Mutating a minibinder against a PBS lyase HEAT-like repeat protein

The binder covers a surface of short helices and connecting loops on a PBS lyase HEAT-like repeat protein from Methanoregulaceae, where a hydrophobic patch lies among acidic and polar side chains. The binder has 80 residues and meets this surface with two helices and the loop between them. All structures and outcomes here are computed predictions, not laboratory measurements.

Target sequence: MAMSMEESGGHWFSQMPRTGRIYQLIDEAGKAGFRSGRVDAIVALGECRDPRAVDVLVTCCQDRDPSIRMSAVTALGRMRSGRAVPALVRCIQDRDEVQEIRREAASALASTRCESAVEGLRGCLEDEKVDPAVRSLVEEALAQIRTKG

Starting binder: MASLAEERRERIREHERRFRRQLLVLLRMLARIERRPGGGESRREARKNRRVIRRAIADAPRNFPRDLRDDLREAAARHR

In silico complex, binder last:
């Protein structure tokens, strides 16, 4: 008997074996196995919006390769998970990070639109050392969240 | 049954698609940096960011099988 994965209550994907498609994508997005498909896997994880992907995407935000970091930040914005807020805030505040990636992280927080994202953005402004460019991005992100009302 | 040559050509096409996607991420960031004189960045910070992205473009073929790296390096050079 084939049971439809959509018919169960709750999150059916949390009950899947680790050999399922989501875990294959998680492995490809990480540093294991073939590395050439990482961007594709990261994009697919963001499109799936499966919460099991959040941890690997957060790890990818610290990758050596800026293409991986940029793709991961974008994917987290699509997922809108409050669990990613600390990683996105850390990215915004990192003066060594590429400015376009910092800008994308602020946009990702604005897309998340939860209380923890708002608190994270406000926390970025409490540091008197905040970069004026980051202040501008954070204030724009907060304004986007407020106009949603 | 596909020949070995056909299998290699398909492998090359798959990796070229993956390489192109990674390269587009990097090139899009580079283009945005070049369009934004003073967009919240000093000239020093813009030069630093361009250098980081250009190094990543040059290094991107290392994520791919060794036998394809020279072809991918040539493709990356054409986009810098």
């Amino acid at each position: 008997m084939a049971m439809s994965m959509e018919e169960s209550g709750g999150h059916w994907f949390s009950q899947m074996p680790r050999t399922g498609r989501i875990y294959q994508l998680i492995d490809e997005a990480g540093k294991a196995g073939f590395r050439s498909g990482r961007v594709d896997a990261i994009v697919a994880l963001g499109e799936c919006r499966d919460p099991r992907a959040v941890d690997v995407l957060v790890t990818c935000c610290q990758d050596r390769d800026p293409s991986i970091r940029m793709s991961a930040v974008t994917a987290l914005g699509r997922m809108r998970s409050g669990r990613a807020v600390p990683a996105l805030v850390r990215c915004i505040q990192d003066r060594d990070e590429v400015q376009e990636i910092r800008r994308e992280a602020a946009s990702a927080l604005a897309s998340t639109r939860c209380e923890s994202a708002v608190e994270g953005l406000r926390g970025c402004l409490e540091d008197e050392k905040v970069d004026p460019a980051v202040r501008s991005l954070v204030e724009e992100a907060l304004a986007q969240i407020r106009t949603k009302g | 049954m596909a020949s070995l040559a056909e299998e290699r050509r398909e492998r090359i096409r798959e990796h070229e698609r993956r390489f192109r996607r990674q390269l587009l991420v990097l090139l899009r960031m580079l283009a945005r940096i070049e369009r934004r004189p003073g967009g919240g960045e000093s000239r020093r910070e813009a030069r630093k960011n361009r250098r980081v992205i250009r190094r990543a473009i040059a290094d991107a073929p290392r994520n791919f099988p060794r036998d394809l790296r020279d072809d991918l390096r040539e493709a990356a050079a054409r986009h810098r």

Each variant is made from the template, the best design so far, which at first is the starting binder. Mutations are always in the binder, and the residues they contact belong to the target.

1. Arg18→Thr/Leu26→Phe/Glu45→Met/Ile53→Lys. Arg18 hydrogen-bonds to target Ser36, Leu26 rests on Pro66 and Ser67, Glu45 grazes Arg95, and Ile53 lies against Pro66 and Val98. Predicted affinity is sharply decreased relative to the template. No reliable pose emerges. A bulky ring and a new charge beside target Pro66 may both disrupt packing, but their effects cannot be separated.

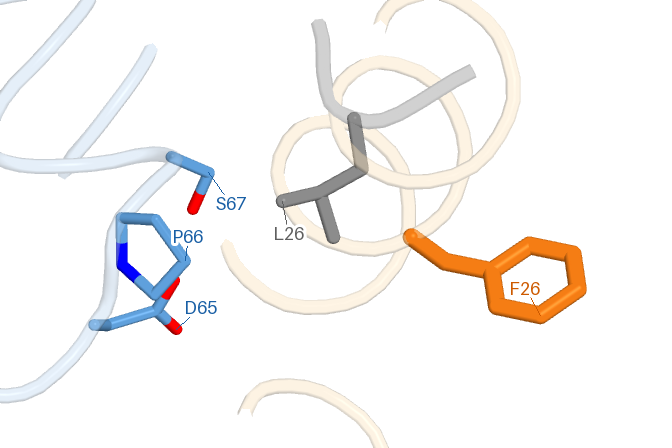
Leu26→Phe overlaid on the template's pose, with the old side chain gray, the new one orange, and target Asp65, Pro66 and Ser67 blue. Only one of the repeated predictions is pictured each time, with dashes for its possible hydrogen bonds; some don't hold up in repeat predictions, and the text doesn't count them.

2. Leu26→Gln/Ile33→Leu/Phe64→Asp. Leu26 covers target Pro66 and Ser67, Ile33 just reaches Val98, and Phe64 leans on Ser36. The variant is predicted to be strongly affinity-lowering. Its placement on the target is uncertain. Turning two hydrophobic contacts polar plausibly makes them costlier to bury.

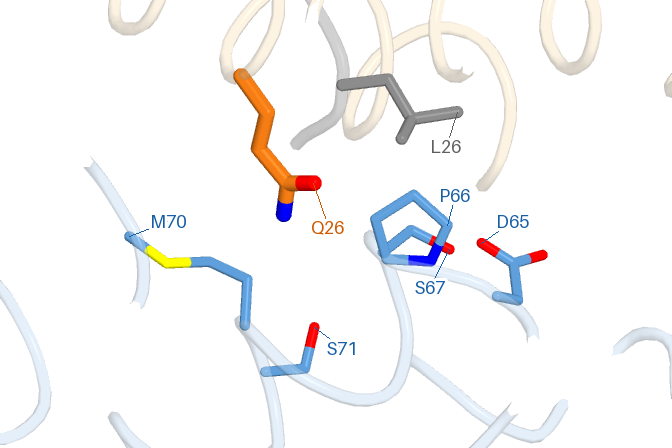
Leu26→Gln overlaid on the template's pose, near target Pro66, Ser67 and Met70.

3. Asn49→Asp/Ile53→Val/Asn63→Glu. Asn49 touches target Val98, Ile53 touches Pro66 and Val98, and Asn63 shares a backbone hydrogen bond with Ser36. This binder is expected to bind more avidly than the template. Asp49 keeps the Val98 contact and hydrogen-bonds to the backbone of target Gln99, despite the nearby negative charge of Glu100. Val53 makes only light contact, and Glu63 makes no steady one. Binder Arg36 now engages Gln99, and binder Asp67 meets Phe34. Better anchoring around Gln99 may outweigh the lost packing. All three mutations enter the template.

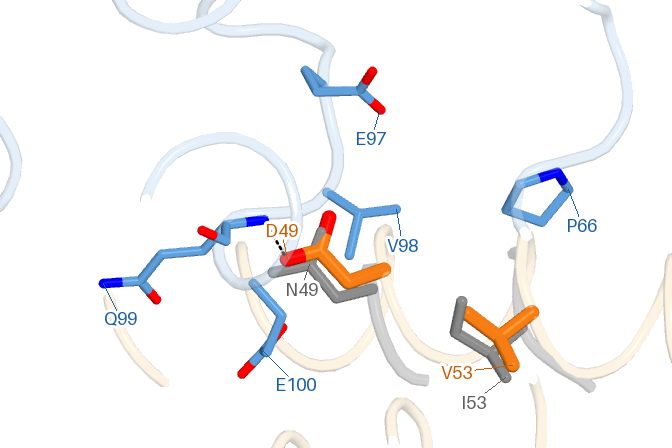
Asn49→Asp/Ile53→Val with target Pro66, Val98, Gln99 and Glu100.

4. Met29→Ile/Lys48→Asp/Asp67→Tyr. Met29 spans target Pro66, Met70 and Ile101, Lys48 skims Arg95 and Asp96, and Asp67 touches Phe34 and hydrogen-bonds to Ser36. The variant binds much worse, by prediction. Ile29 reaches only Met70, Asp48 has no partner, and Tyr67 lies against Arg35 and Ser36 without the hydrogen bond. Branched isoleucine probably cannot fill the space that the longer, flexible methionine does, though the other mutations may contribute.

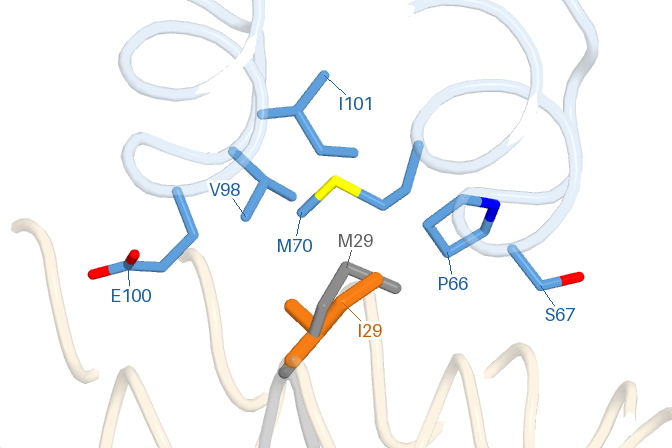
Met29→Ile with target Pro66, Met70 and Ile101.

5. Leu26→Ile/Arg32→Val/Asp59→Glu. Leu26 sits on target Pro66 and Ser67, Arg32 lies along Glu100, and Asp59 has no lasting contact. With these mutations, the complex is predicted to form far less readily. No dependable pose is found. Position 26 may be sensitive to shape as well as hydrophobicity, or two new β-branched residues may weaken the first helix.

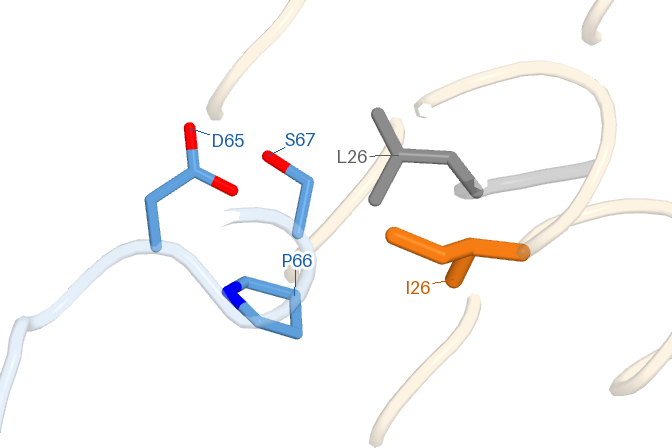
Leu26→Ile overlaid on the template's pose, beside target Asp65, Pro66 and Ser67.

6. Leu26→Glu/Arg32→Gln/Arg66→Val/Asp70→Glu. Leu26 contacts target Pro66 and Ser67, and Arg32 contacts Glu100, while binder Arg66 and Asp70 have no steady partners. Modelled binding is far looser. The pose is unresolved. A carboxylate buried against Pro66, close to target Asp65, is a likely liability.

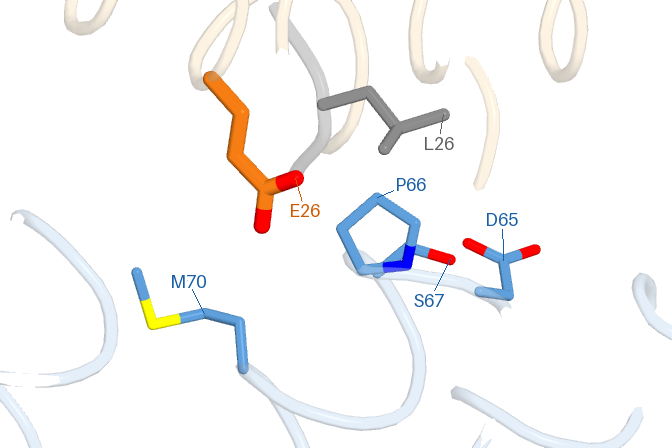
Leu26→Glu overlaid on the template's pose, near target Asp65, Pro66, Ser67 and Met70.

7. Glu14→Asp/Gln22→Arg/Val25→Ile/Ala58→Arg. Gln22 touches target Val39 and hydrogen-bonds to Asp65 and Ser67, Val25 meets Ser67 and Met70, and Glu14 and Ala58 make no steady contact. Computed affinity is increased relative to the template. In a shifted pose, Arg22 keeps Val39 and Ser67, forms a salt bridge with Asp65, and hydrogen-bonds to the Arg35 backbone. Ile25 adds contact with Val39, Asp14 brushes Trp12, and Arg58 stays free. Binder Arg17 and Arg18 both gain salt bridges to target Asp40. Fuller packing and better charge pairing probably share the credit. All four mutations are carried forward.

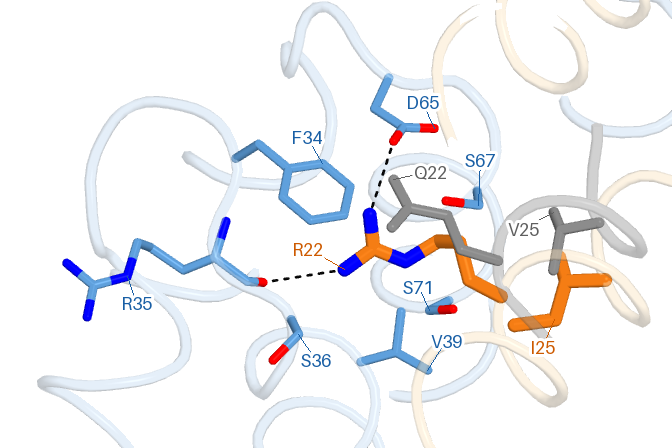
Gln22→Arg/Val25→Ile with target Arg35, Val39, Asp65 and Ser67.

8. Asp14→Ile/Arg21→Phe/Glu45→Lys/Glu63→Pro. Asp14 brushes target Trp12, Arg21 pairs with Asp40 while lying over Val39 and Val43, Glu45 is free, and Glu63 now touches Phe34. The prediction marks this variant as strongly affinity-lowering. The pose moves, Phe21 meets target Met3 and Asp40, and the salt bridges from binder positions 17 and 21 disappear. Lys45 approaches the like-charged target Arg102, and Pro63 loses Phe34. Poorer charge matching is a likely cause, and proline may also distort the second helix.

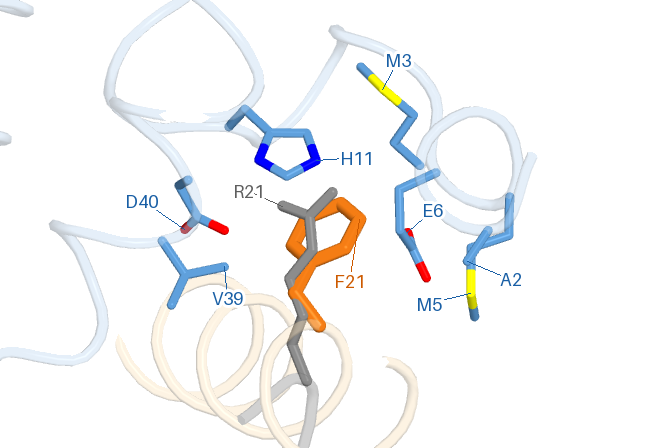
Arg21→Phe with target Met3, Val39 and Asp40.

9. Arg22→His/Arg58→Val/Phe64→Asn. Arg22 engages target Arg35, Val39, Asp65 and Ser67, Arg58 is free, and Phe64 covers Phe34 and Ser36. This binder is expected to bind about as avidly as the template, which is retained. His22 hydrogen-bonds to Asp65 and Ser67 and touches Val39 and Phe34. Binder Phe19 also reaches Phe34, while Arg18 loses its salt bridge to Asp40. The new packing may offset the weaker charge pairing.

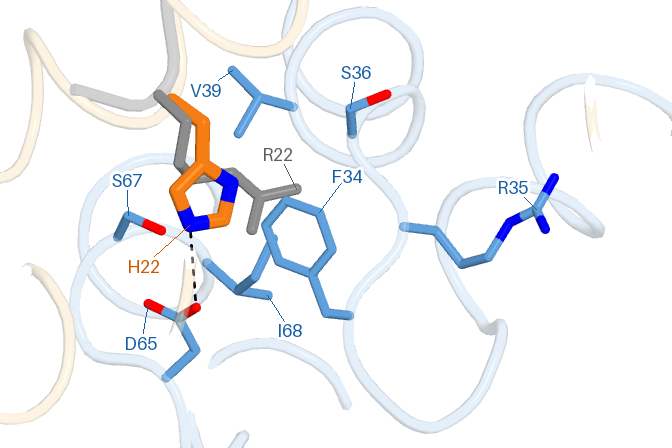
Arg22→His with target Phe34, Val39, Asp65 and Ser67.

10. His15→Leu/Ile25→Tyr/Glu63→Phe/Asp67→Ser. His15 grazes target Ser36, Ile25 sits among Val39, Ser67 and Met70, and Glu63 touches Phe34. Asp67 forms a salt bridge with Arg35 and hydrogen-bonds to Ser36. The variant is predicted to bind far worse. It cannot be placed reliably. Tyrosine may be too large for position 25, and serine cannot replace the charge of Asp67.

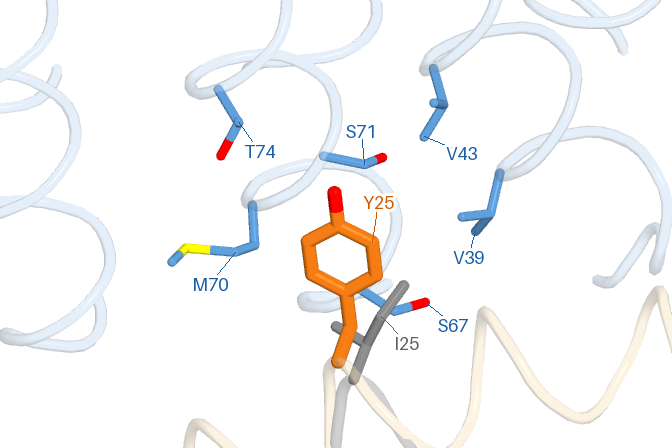
Ile25→Tyr with target Val39, Val43, Ser67 and Met70.

11. Arg18→Lys/Val52→Thr/Asp67→Tyr. Arg18 lies against target Trp12, Ser36 and Gly37 and pairs with Asp40, Val52 touches Pro66 and Val98, and Asp67 grips the Phe34–Ser36 loop. The mutated binder is expected to form its complex less readily. Lys18 touches Asp40 without a salt bridge, and Thr52 keeps only Val98. Tyr67 lies along Gly33, Phe34 and Arg35 without the former polar bonds, which suggests that aromatic packing is a poor substitute for them.

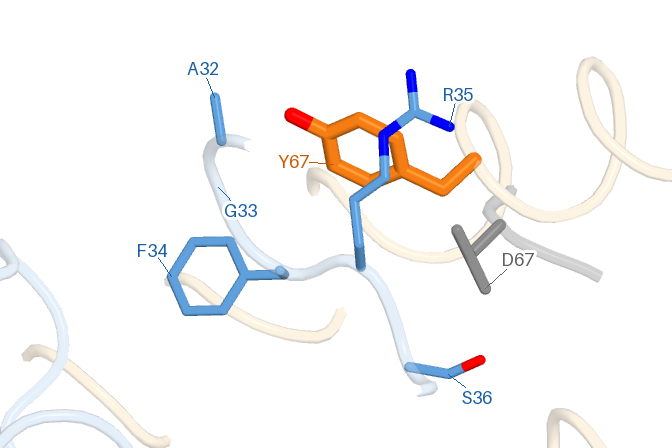
Asp67→Tyr with target Gly33, Phe34, Arg35 and Ser36.

12. Arg18→Leu/Ile25→Leu/Arg36→His/Glu45→Ser. Arg18 pairs with target Asp40, Ile25 contacts Val39, Ser67 and Met70, Arg36 bonds to Gln99 and Glu100, and Glu45 is free. The computed result is looser binding. The pose shifts, with Leu18 against Phe34, Ser36 and Asp40, Leu25 touching only Ser67, and His36 and Ser45 unengaged. Lost salt bridges on both flanks and thinner central packing probably add up.

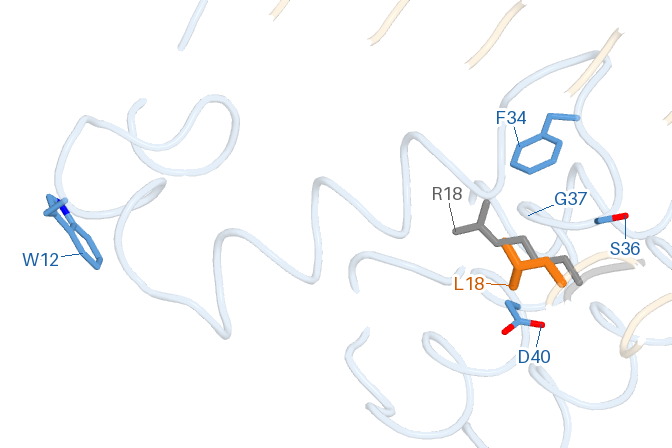
Arg18→Leu with target Trp12, Phe34, Ser36 and Asp40.

13. Lys48→Glu/Val52→Phe/Asp67→Ile. Lys48 hydrogen-bonds to the backbone of target Arg95, Val52 meets Pro66 and Val98, and Asp67 bonds to Arg35 and Ser36. Predicted affinity falls steeply relative to the template. No trustworthy pose results. Isoleucine cannot make the aspartate's polar bonds, phenylalanine may crowd Pro66, and Glu48 may be repelled by target Asp96.

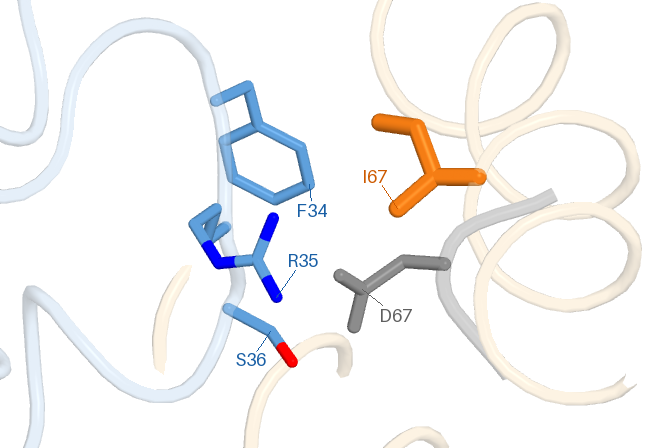
Asp67→Ile with target Phe34, Arg35 and Ser36.

14. Arg18→Leu/Arg21→Met/Ile33→Trp/Asp67→Gln. Both arginines pair with target Asp40, Ile33 skims Val98 and Glu100, and Asp67 pairs with Arg35. The variant is modelled as severely affinity-lowering. Its binding geometry is uncertain. Neutralizing partners of both Asp40 and Arg35 is a plausible cause, and the bulk of tryptophan may add to it.

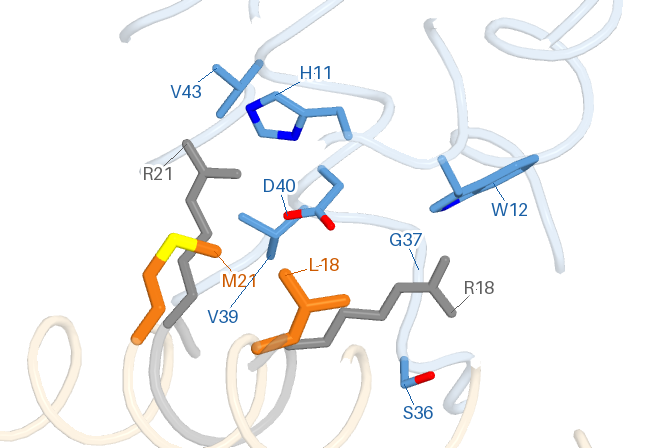
Arg18→Leu/Arg21→Met overlaid on the template's pose, near target Trp12, Val39, Asp40 and Val43.

15. Arg22→Ile/Ile33→Ser/Phe64→Tyr. Arg22 bonds to target Arg35, Asp65 and Ser67, Ile33 lightly meets Val98 and Glu100, and Phe64 rests on Phe34 and Ser36. This binder is predicted to bind about as avidly as the template, which stays. In a shifted pose, Ile22 contacts Phe34, Ser36 and Val39, while Ser33 and Tyr64 are unengaged. Binder Phe19 and Arg66 gain contacts with target Phe34, perhaps compensating for lost salt bridges. Position 22 apparently does not require a charge.

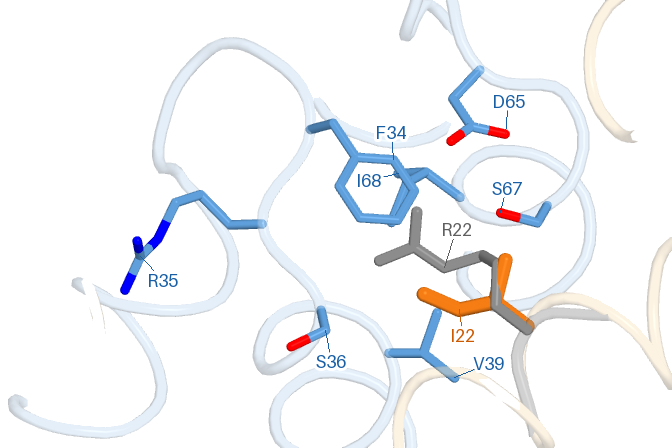
Arg22→Ile with target Phe34, Ser36, Val39 and Asp65.

16. Arg17→Glu/Ile33→Thr/Arg36→Lys/Lys48→Asn. Arg17 pairs with target Asp40, Ile33 grazes Val98 and Glu100, Arg36 holds Gln99 and Glu100, and Lys48 bonds to the Arg95 backbone. The variant binds worse, as modelled. The pose moves, and none of the new residues keeps a steady contact, although binder Arg32 gains a salt bridge to Glu100. Charge reversal near Asp40 probably hurts, and lysine may lack the reach of Arg36.

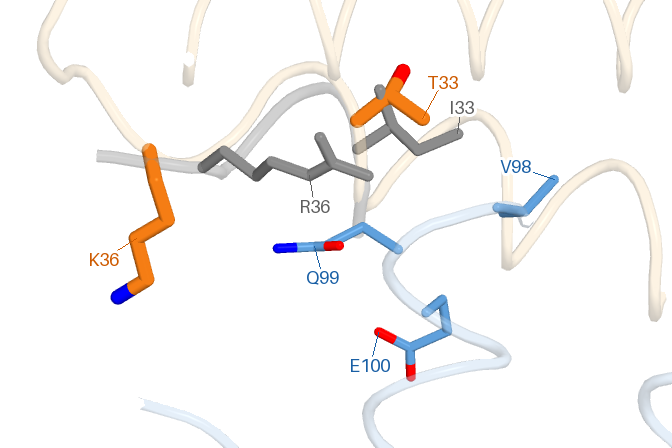
Ile33→Thr/Arg36→Lys with target Val98, Gln99 and Glu100.

17. Arg17→Val/Arg32→Lys/Asp49→Glu/Glu74→Arg. Arg17 pairs with target Asp40, Arg32 touches Glu100, Asp49 contacts Val98 and the Gln99 backbone, and Glu74 is free. After these mutations, the complex is expected to form less readily. Val17 loses Asp40, Lys32 keeps Glu100, and Arg74 comes near the like-charged target Arg35. Glu49 keeps Val98 but not the hydrogen bond, perhaps because it is too long. Several polar penalties likely combine.

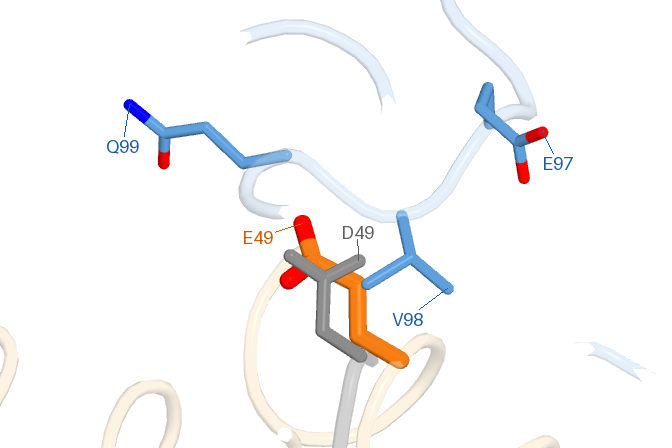
Asp49→Glu with target Glu97, Val98 and Gln99.

18. Arg13→Ala/Arg22→Gln/Phe64→Asn. Arg13 has no steady partner, Arg22 engages target Arg35, Val39, Asp65 and Ser67, and Phe64 covers Phe34 and Ser36. Predicted binding is looser. Gln22 keeps Val39 and hydrogen-bonds to Asp65 and Ser67, but loses the salt bridge and the Arg35 bond. Asn64 only skims Ser36. Since variant 9 tolerates Asn64, suspicion falls on Gln22, which lacks both the bonds of arginine and the Phe34 contact of histidine or isoleucine. An effect of Ala13 cannot be excluded.

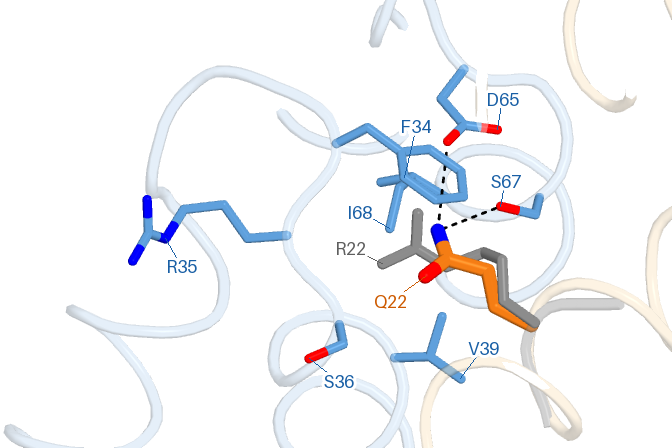
Arg22→Gln with target Arg35, Val39, Asp65 and Ser67.

The best design overall is variant 7, predicted to bind far better than the starting binder. It carries Glu14→Asp/Gln22→Arg/Val25→Ile/Asn49→Asp/Ile53→Val/Ala58→Arg/Asn63→Glu.

Final binder: MASLAEERRERIRDHERRFRRRLLILLRMLARIERRPGGGESRREARKDRRVVRRAIRDAPREFPRDLRDDLREAAARHR

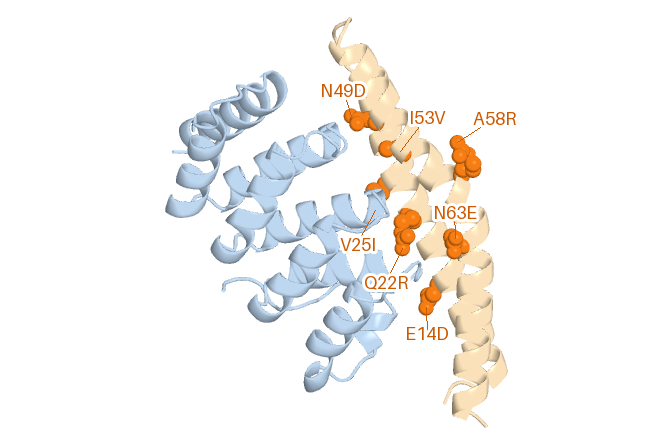
The final complex, with the target pale blue, the binder pale orange, and side chains that differ from the start as orange spheres.

Because mutations always come in groups, the preferences of single positions are inferences. At the center, the predictions favor medium-sized hydrophobic side chains: binder Ile25, Leu26, Met29 and Val52 over target Val39, Pro66, Ser67, Met70, Val98 and Ile101. Every variant that replaces Leu26, or puts an aromatic ring at 25 or 52, fares far worse.

Around that center, they favor arginines at binder positions 17, 18 and 21 facing target Asp40, and at 36 facing Gln99 and Glu100. They also favor aspartate at 49 for the Gln99 backbone and at 67 for Arg35 and Ser36. Position 22 accepts arginine paired with target Asp65, or histidine or isoleucine reaching Phe34, and positions 33, 58 and 64 tolerate some change. The predictions argue against bulky or polar replacements in the center, removing the flanking arginines, and giving up Asp67.